# Fitting a minibinder to malate dehydrogenase

The surface this binder covers on bacterial malate dehydrogenase is mostly helical and largely nonpolar, with charged side chains around its rim and a few strands to one side. The binder, 69 residues long, lays two helices across the patch and reaches the strands with its N-terminal loop. None of these binders has been made or tested, and all structures and binding effects are computed predictions.

Target sequence: MAGILDTARFRSFLAEAAGVSVEDIQALVLGGHGDDMVPLLSCTTVSGIPISHFVDDQKLDAIVQRTRGGGGEIVALLKTGSAFYAPGAAVAQMVEAIVRDKKRVLPCACLLEGEYGESGLFAGVPCVLGKGGVEKIIEVKLSDEEAELFKESCQHVRDNCAKLKY

Starting binder: VFIVPDGSKEGLRSLLEQARELAQEEIAEMLAQAKDDGDPEDVEEAIEYFKEKFDEAEAYIESLIAEAQ

Each trial makes replacements in the baseline, the best design so far. Target residues are always identified as such, and all others belong to the binder.

## 1. Positions 2, 5, 12 and 54

How do Phe2Ser, Pro5Lys, Leu12Lys and Phe54Tyr change affinity?

Result: They are predicted to lower it sharply, so the baseline stays. In the starting design, Phe2 nestles against target Pro87, Val91 and Met94, Pro5 and Leu12 meet target Ile98, and Phe54 covers target Gly88. The variant cannot be placed reliably. Putting polar and charged groups on this greasy surface is a likely cause, though no replacement is tested alone.

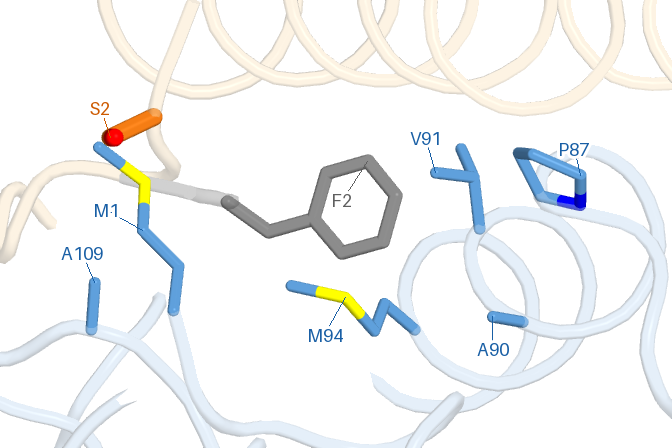
Phe2Ser overlaid on the earlier pose near target Pro87, Val91 and Met94, with the old side chain gray, the new one orange and target residues blue. Dashes in these pictures mark polar contacts in a single prediction; the text follows the consensus of the predictions, so the two can differ.

## 2. Positions 23 and 26

Are Ala23His and Glu26Met deleterious to binding?

Result: No, they are predicted to help, and both enter the baseline. Glu26 gives up a salt bridge with target Arg9, while the flexible, nonpolar methionine settles against target Leu5 and Pro87. His23, like the alanine, only grazes target Pro87. The added hydrophobic contact may explain the gain, but the credit belongs to the pair.

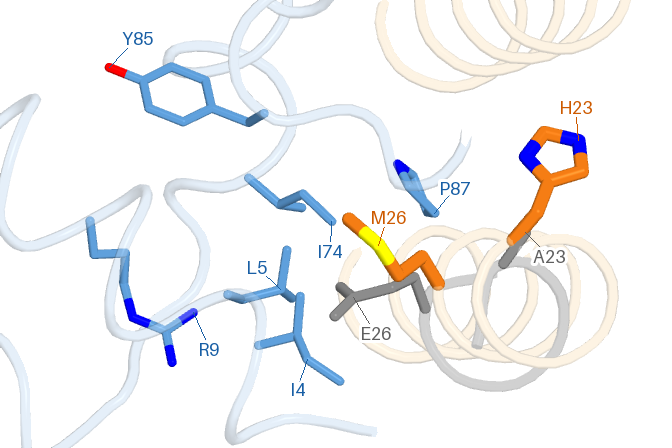
Glu26Met and Ala23His beside target Leu5, Arg9 and Pro87.

## 3. Positions 22 and 64

Would Leu22Ser and Leu64Met be a step backward?

Result: No, the prediction is more like standing still, and the baseline is unchanged. The small Ser22 keeps target Pro87 but loses target Met1, and Phe50 slips off that proline. Met64 retains target Val95 and Glu96 and adds target Arg100, perhaps offsetting the losses.

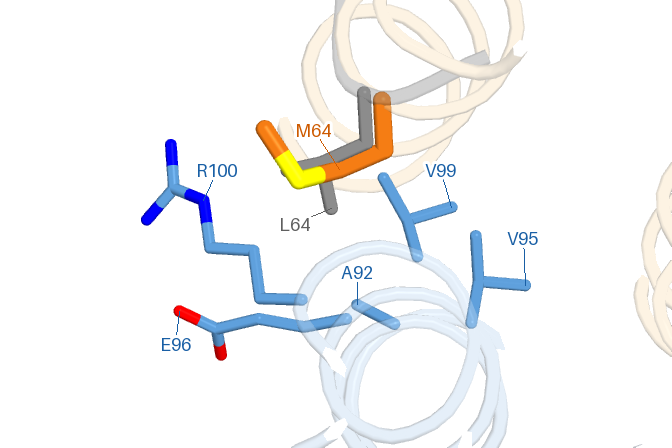
Leu64Met beside target Val95, Glu96 and Arg100.

## 4. Positions 6 and 25

What effect do Asp6Glu and Glu25Gln have on affinity?

Result: No discernible effect is predicted, and neither is kept. Asp6 only brushes target Gly132 and Gly133, as Glu25 does target Met1. Their replacements make no lasting contact, so little seems to be at stake.

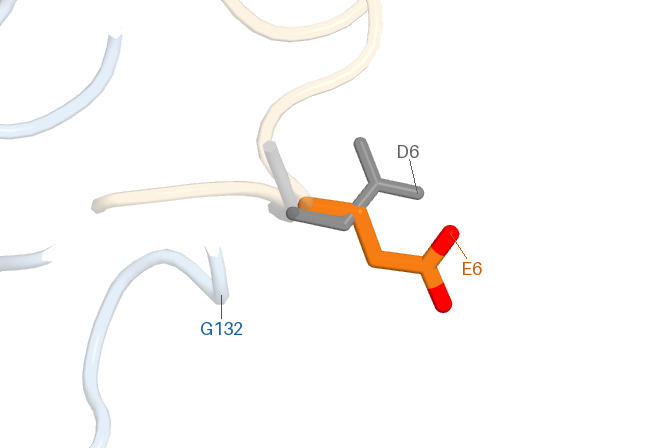
Asp6Glu near target Gly132.

## 5. Positions 1, 37, 61 and 68

If we make Val1Met, Asp37Glu, Ile61Met and Ala68Tyr, do we lose affinity?

Result: No, predicted affinity holds level, and the baseline stays. Binder Met1 keeps target Cys108 and Ala109 and extends to target Pro107 and Gly124. Tyr68 adds a hydrogen bond to the backbone of target Lys131. Met61 keeps the isoleucine's partners, and position 37 remains off the interface. Extra contacts do not guarantee a better design.

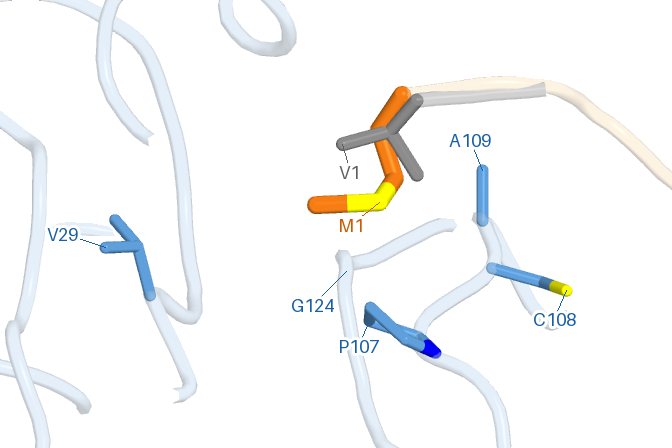
Val1Met beside target Pro107, Cys108, Ala109 and Gly124.

## 6. Positions 25 and 61

How do Glu25His and Ile61Leu change affinity?

Result: They are expected to lower it and are dropped. His25 loses a faint touch on target Met1, while Leu61 meets target Val91, Ala92 and Val95 just as isoleucine does. These contacts do not explain the decline.

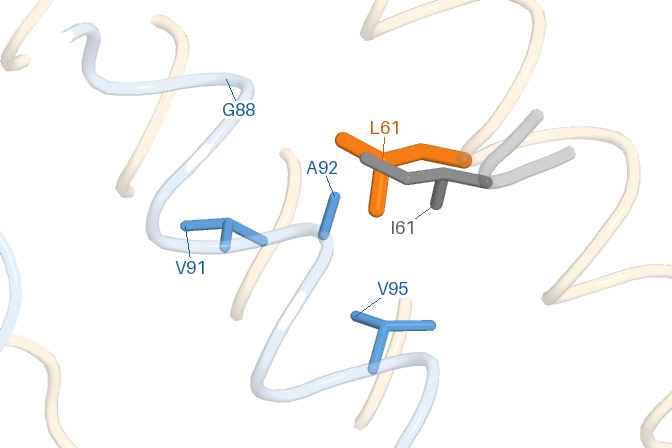
Ile61Leu against target Val91, Ala92 and Val95.

## 7. Positions 3, 15, 26 and 37

Are Ile3Phe, Leu15Trp, Met26Tyr and Asp37Asn harmful to binding?

Result: Yes, the predicted harm is large, and the baseline stands. Phe3 stays on target Phe122, Trp15 adds target Ile98, Tyr26 trades target Leu5 for target Ile74, and Asn37 remains out of contact. Elsewhere, Val1 leaves target Ala109, Phe2 loses its backbone hydrogen bond to that residue, and Met30 leaves target Leu78. The bulky rings may push the binder out of its seat.

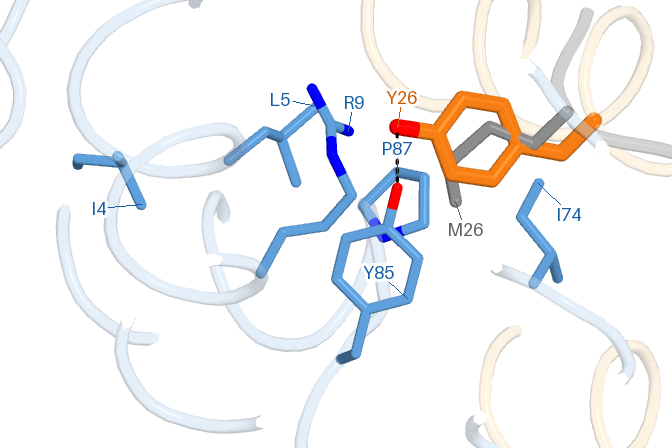
Met26Tyr near target Leu5, Ile74 and Pro87.

## 8. Positions 22 and 29

Would Leu22Ile and Glu29Leu set this binder back?

Result: No, modelled binding stays about level, and neither is adopted. Ile22 preserves leucine's nonpolar contact with target Met1 and Pro87. Leu29 just skims target Leu5 and Ile74, where glutamate has no steady partner, and Phe2 picks up target Ala90.

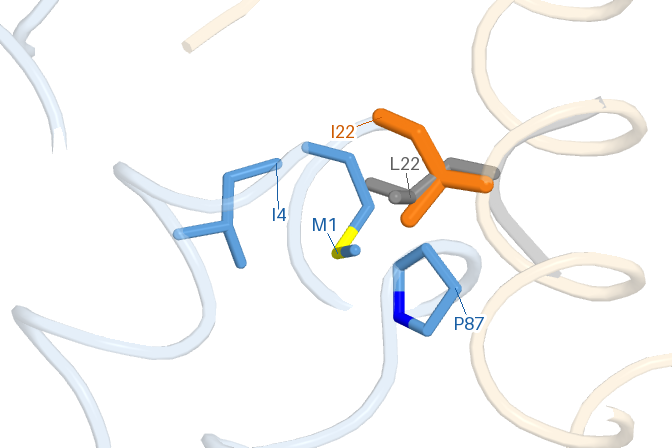
Leu22Ile beside target Met1, Ile4 and Pro87.

## 9. Positions 25 and 54

What do Glu25Phe and Phe54Leu do to affinity?

Result: Predicted affinity decreases, so the baseline remains. Position 25 moves from grazing target Met1 to resting on target Ala2, but Leu54 scarcely reaches target Gly88, and Met30 loses target Leu78. Glycine leaves its backbone exposed, and a broad phenylalanine ring may cover it better than leucine can.

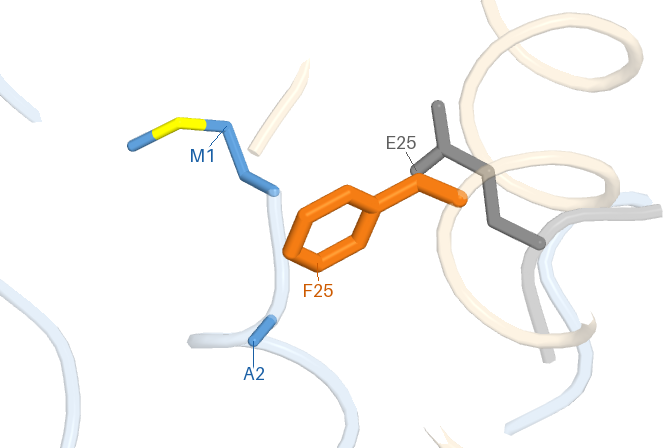
Glu25Phe near target Met1 and Ala2.

## 10. Positions 16, 19, 22 and 26

If we make Leu16Ile, Ala19Phe, Leu22Thr and Met26Ile, do we lose affinity?

Result: Yes, computed affinity falls steeply, and all are discarded. Ala19 sits against target Val91, whereas Phe19 also presses on target Tyr85, Pro87 and Gly88. Phe50 and Phe54 abandon target Ala86 through Gly88 for target Tyr85, suggesting that the new ring crowds them out. Ile16 loses a glancing contact and Thr22 loosens from target Met1 and Pro87, while Ile26 keeps methionine's partners.

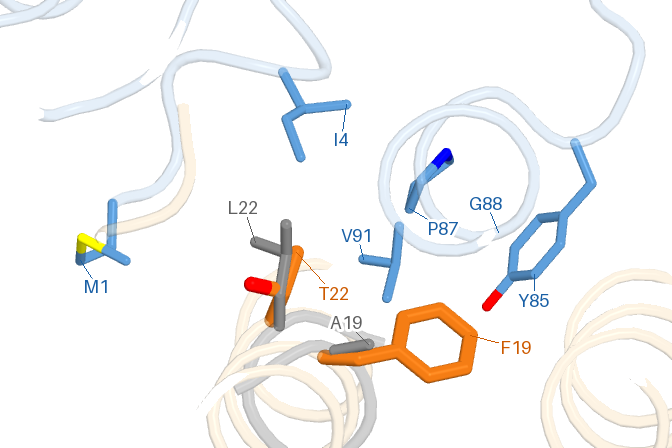
Ala19Phe and Leu22Thr near target Met1, Tyr85, Pro87 and Val91.

## 11. Positions 25 and 57

How do Glu25Trp and Ala57Gly change affinity?

Result: They are predicted to reduce it and are left behind. Trp25 merely swaps a light touch on target Met1 for one on target Leu5. Gly57 loses alanine's contact with target Gly88, although Ile61 now reaches it. Glycine also tends to destabilize helices, which may contribute.

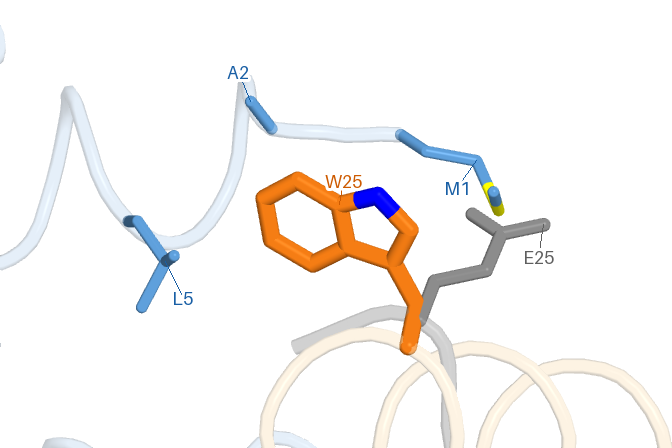
Glu25Trp near target Met1, Ala2 and Leu5.

## 12. Positions 1, 42, 46 and 57

Are Val1Ser, Asp42Glu, Ala46Met and Ala57Asp deleterious to binding?

Result: No, they are predicted to be advantageous, and all join the baseline. Ser1 keeps target Cys108 and Ala109. The longer Glu42 retains the salt bridge with target Lys79 and now lies against it too. Met46 spans target Val75, Leu78 and Lys79, where alanine reaches only the valine. Asp57 stays on target Gly88 and hydrogen bonds to the backbone of target Ala89.

Elsewhere, Gln33 engages target Val75, and His23 gains target Pro87 as Phe50 loses it. Fuller packing and new hydrogen bonds plausibly both help, but their shares cannot be separated.

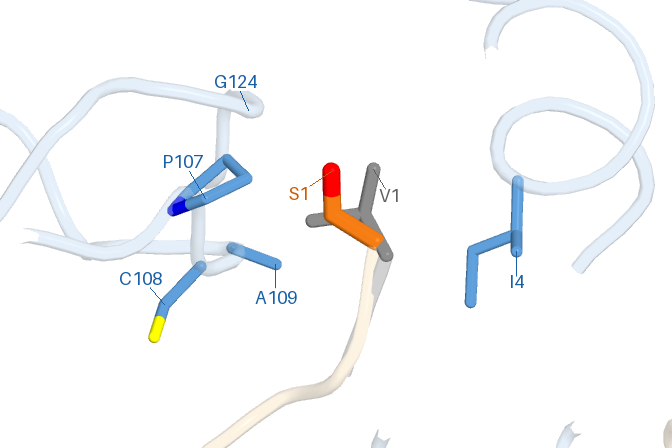
Val1Ser beside target Cys108 and Ala109.

## 13. Positions 12, 15, 26 and 67

Would Leu12Met, Leu15Met, Met26Glu and Glu67Gly be a step backward?

Result: No, predicted binding hardly moves, and the baseline holds. Met12 adds target Val99 and Met15 trades target Val95 for target Ile98, keeping this patch nonpolar. Gly67 loses target Val99 and the salt bridge with target Arg100. Glu26 still rests on target Pro87, so methionine may not be essential there.

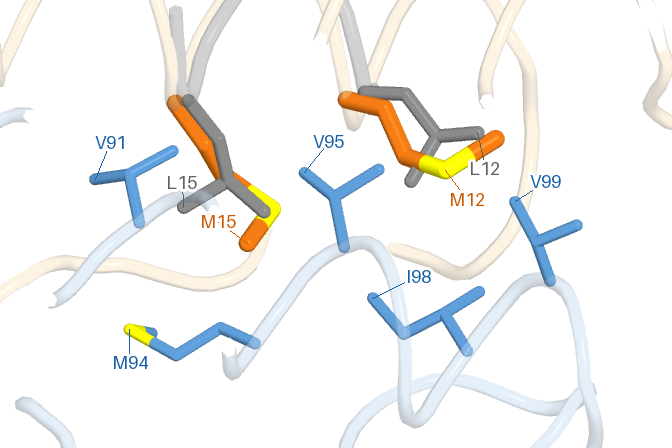
Leu15Met and Leu12Met against target Met94, Val95, Ile98 and Val99.

## 14. Positions 22 and 33

What effect do Leu22Met and Gln33Glu have on affinity?

Result: The prediction shows no clear effect, so neither is kept. Met22 covers target Met1, Ile4 and Pro87, as leucine does. Glu33 preserves hydrogen bonds to the backbone of target Ile74 and Val75, and switches from target Gly72 to target Glu73. Glutamine and glutamate have similar reach and both accept hydrogen bonds, which may explain the tolerance.

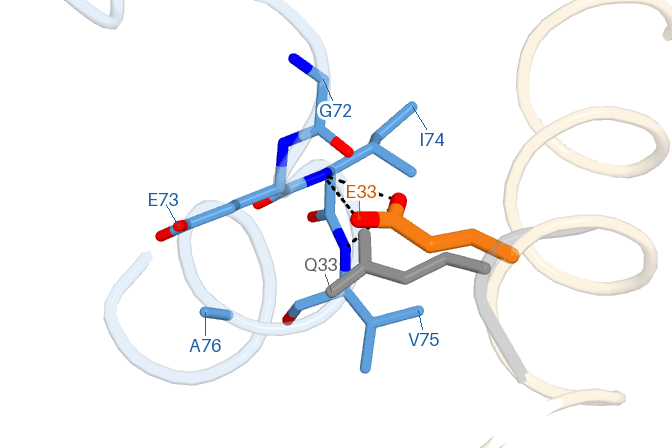
Gln33Glu beside target Gly72, Glu73, Ile74 and Val75.

## 15. Positions 22, 29, 33 and 62

If we make Leu22Met, Glu29Arg, Gln33Glu and Glu62Leu, do we lose affinity?

Result: No, it is expected to stay about the same, and the baseline is unchanged. Met22 again keeps its partners, and Glu33 bonds to the backbone of target Ile74 and Val75. Glu29 leans on target Ile74 in this baseline, but Arg29 only brushes it. Position 62 stays clear of the target.

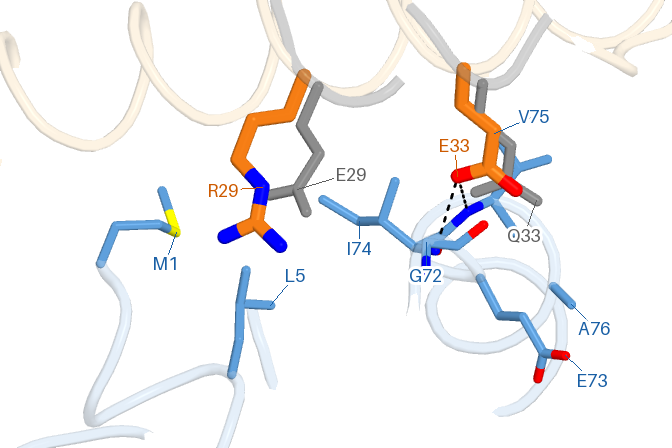
Gln33Glu and Glu29Arg near target Leu5, Glu73, Ile74 and Val75.

## 16. Positions 29 and 33

How do Glu29Gln and Gln33Glu change affinity?

Result: They are predicted to leave it much the same and are not adopted. Gln29 stays against target Ile74, and Glu33 bonds to the backbone of target Glu73 through Val75, though Met30 loses target Ile74. Which position carries the charge seems to matter little.

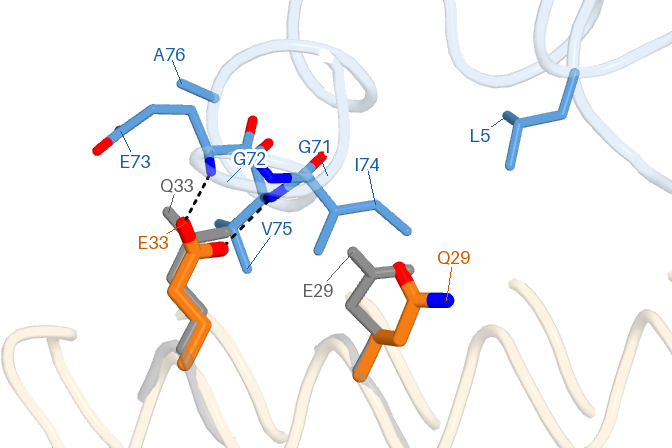
Gln33Glu and Glu29Gln near target Glu73, Ile74 and Val75.

## 17. Positions 1, 6, 15 and 46

Are Ser1Lys, Asp6Tyr, Leu15Met and Met46Tyr harmful to binding?

Result: Yes, modelled binding worsens, and the baseline stays. Lys1 lets go of target Cys108 and Ala109, and Tyr46 loses target Val75. Tyr6 settles on target Gly132, Met15 adds target Ile98 and Glu29 forms a salt bridge with target Arg9, evidently without compensating. Since Leu15Met also appears in the neutral trial 13, the losses at positions 1 and 46 are likelier causes.

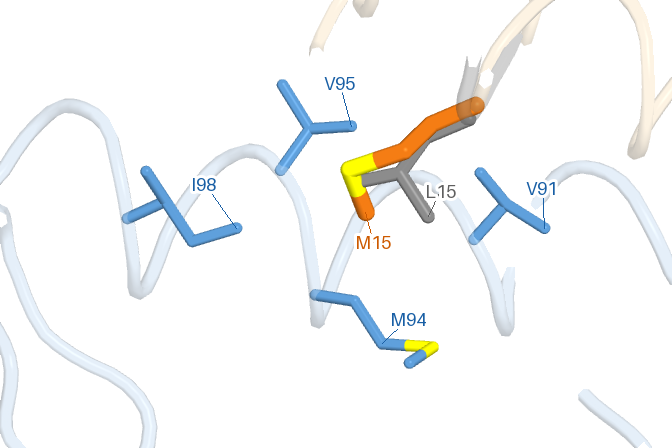
Leu15Met against target Met94, Val95 and Ile98.

## What this target wants

The best design comes from trial 12 and is predicted to bind far better than the start. It carries Val1Ser, Ala23His, Glu26Met, Asp42Glu, Ala46Met and Ala57Asp.

Final binder: SFIVPDGSKEGLRSLLEQARELHQEMIAEMLAQAKDDGDPEEVEEMIEYFKEKFDEDEAYIESLIAEAQ

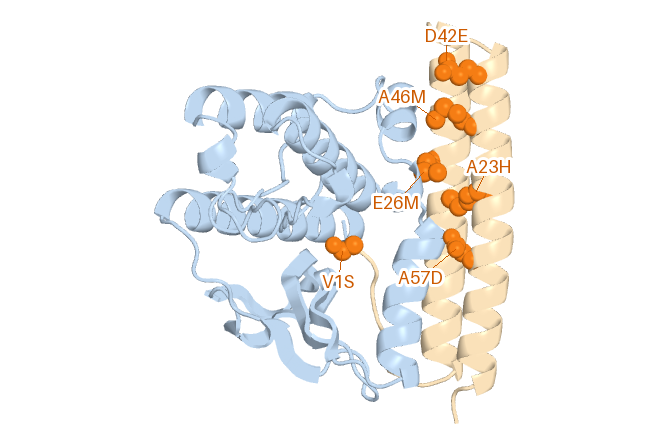
The final complex, with the target pale blue, the binder pale orange and side chains that differ from the start as orange spheres.

The predictions favor a nonpolar center, with Phe2, Leu12, Leu15, Ile61 and Leu64 covering the target helix from Val91 to Ile98. Around target Pro87 and Gly88, they favor a small Ala19 and an aromatic Phe54, joined by Leu22, His23 and Met26. Flexible Met30 and Met46 suit the surface around target Leu78.

The favored polar contacts include Phe2's backbone bond to target Ala109, glutamine or glutamate at position 33 against the backbone of target Ile74 and Val75, and Asp57 against the backbone of target Ala89. Glu42 pairs with target Lys79, and Tyr60 with target Glu96.

Because every trial combines replacements, the warnings are inferences. The predictions favor avoiding charges in the nonpolar center, large rings at positions 15, 19, 25, 26 and 46, smaller side chains at 54 and 57, and changes that lift the binder's N-terminal loop off target Ala109.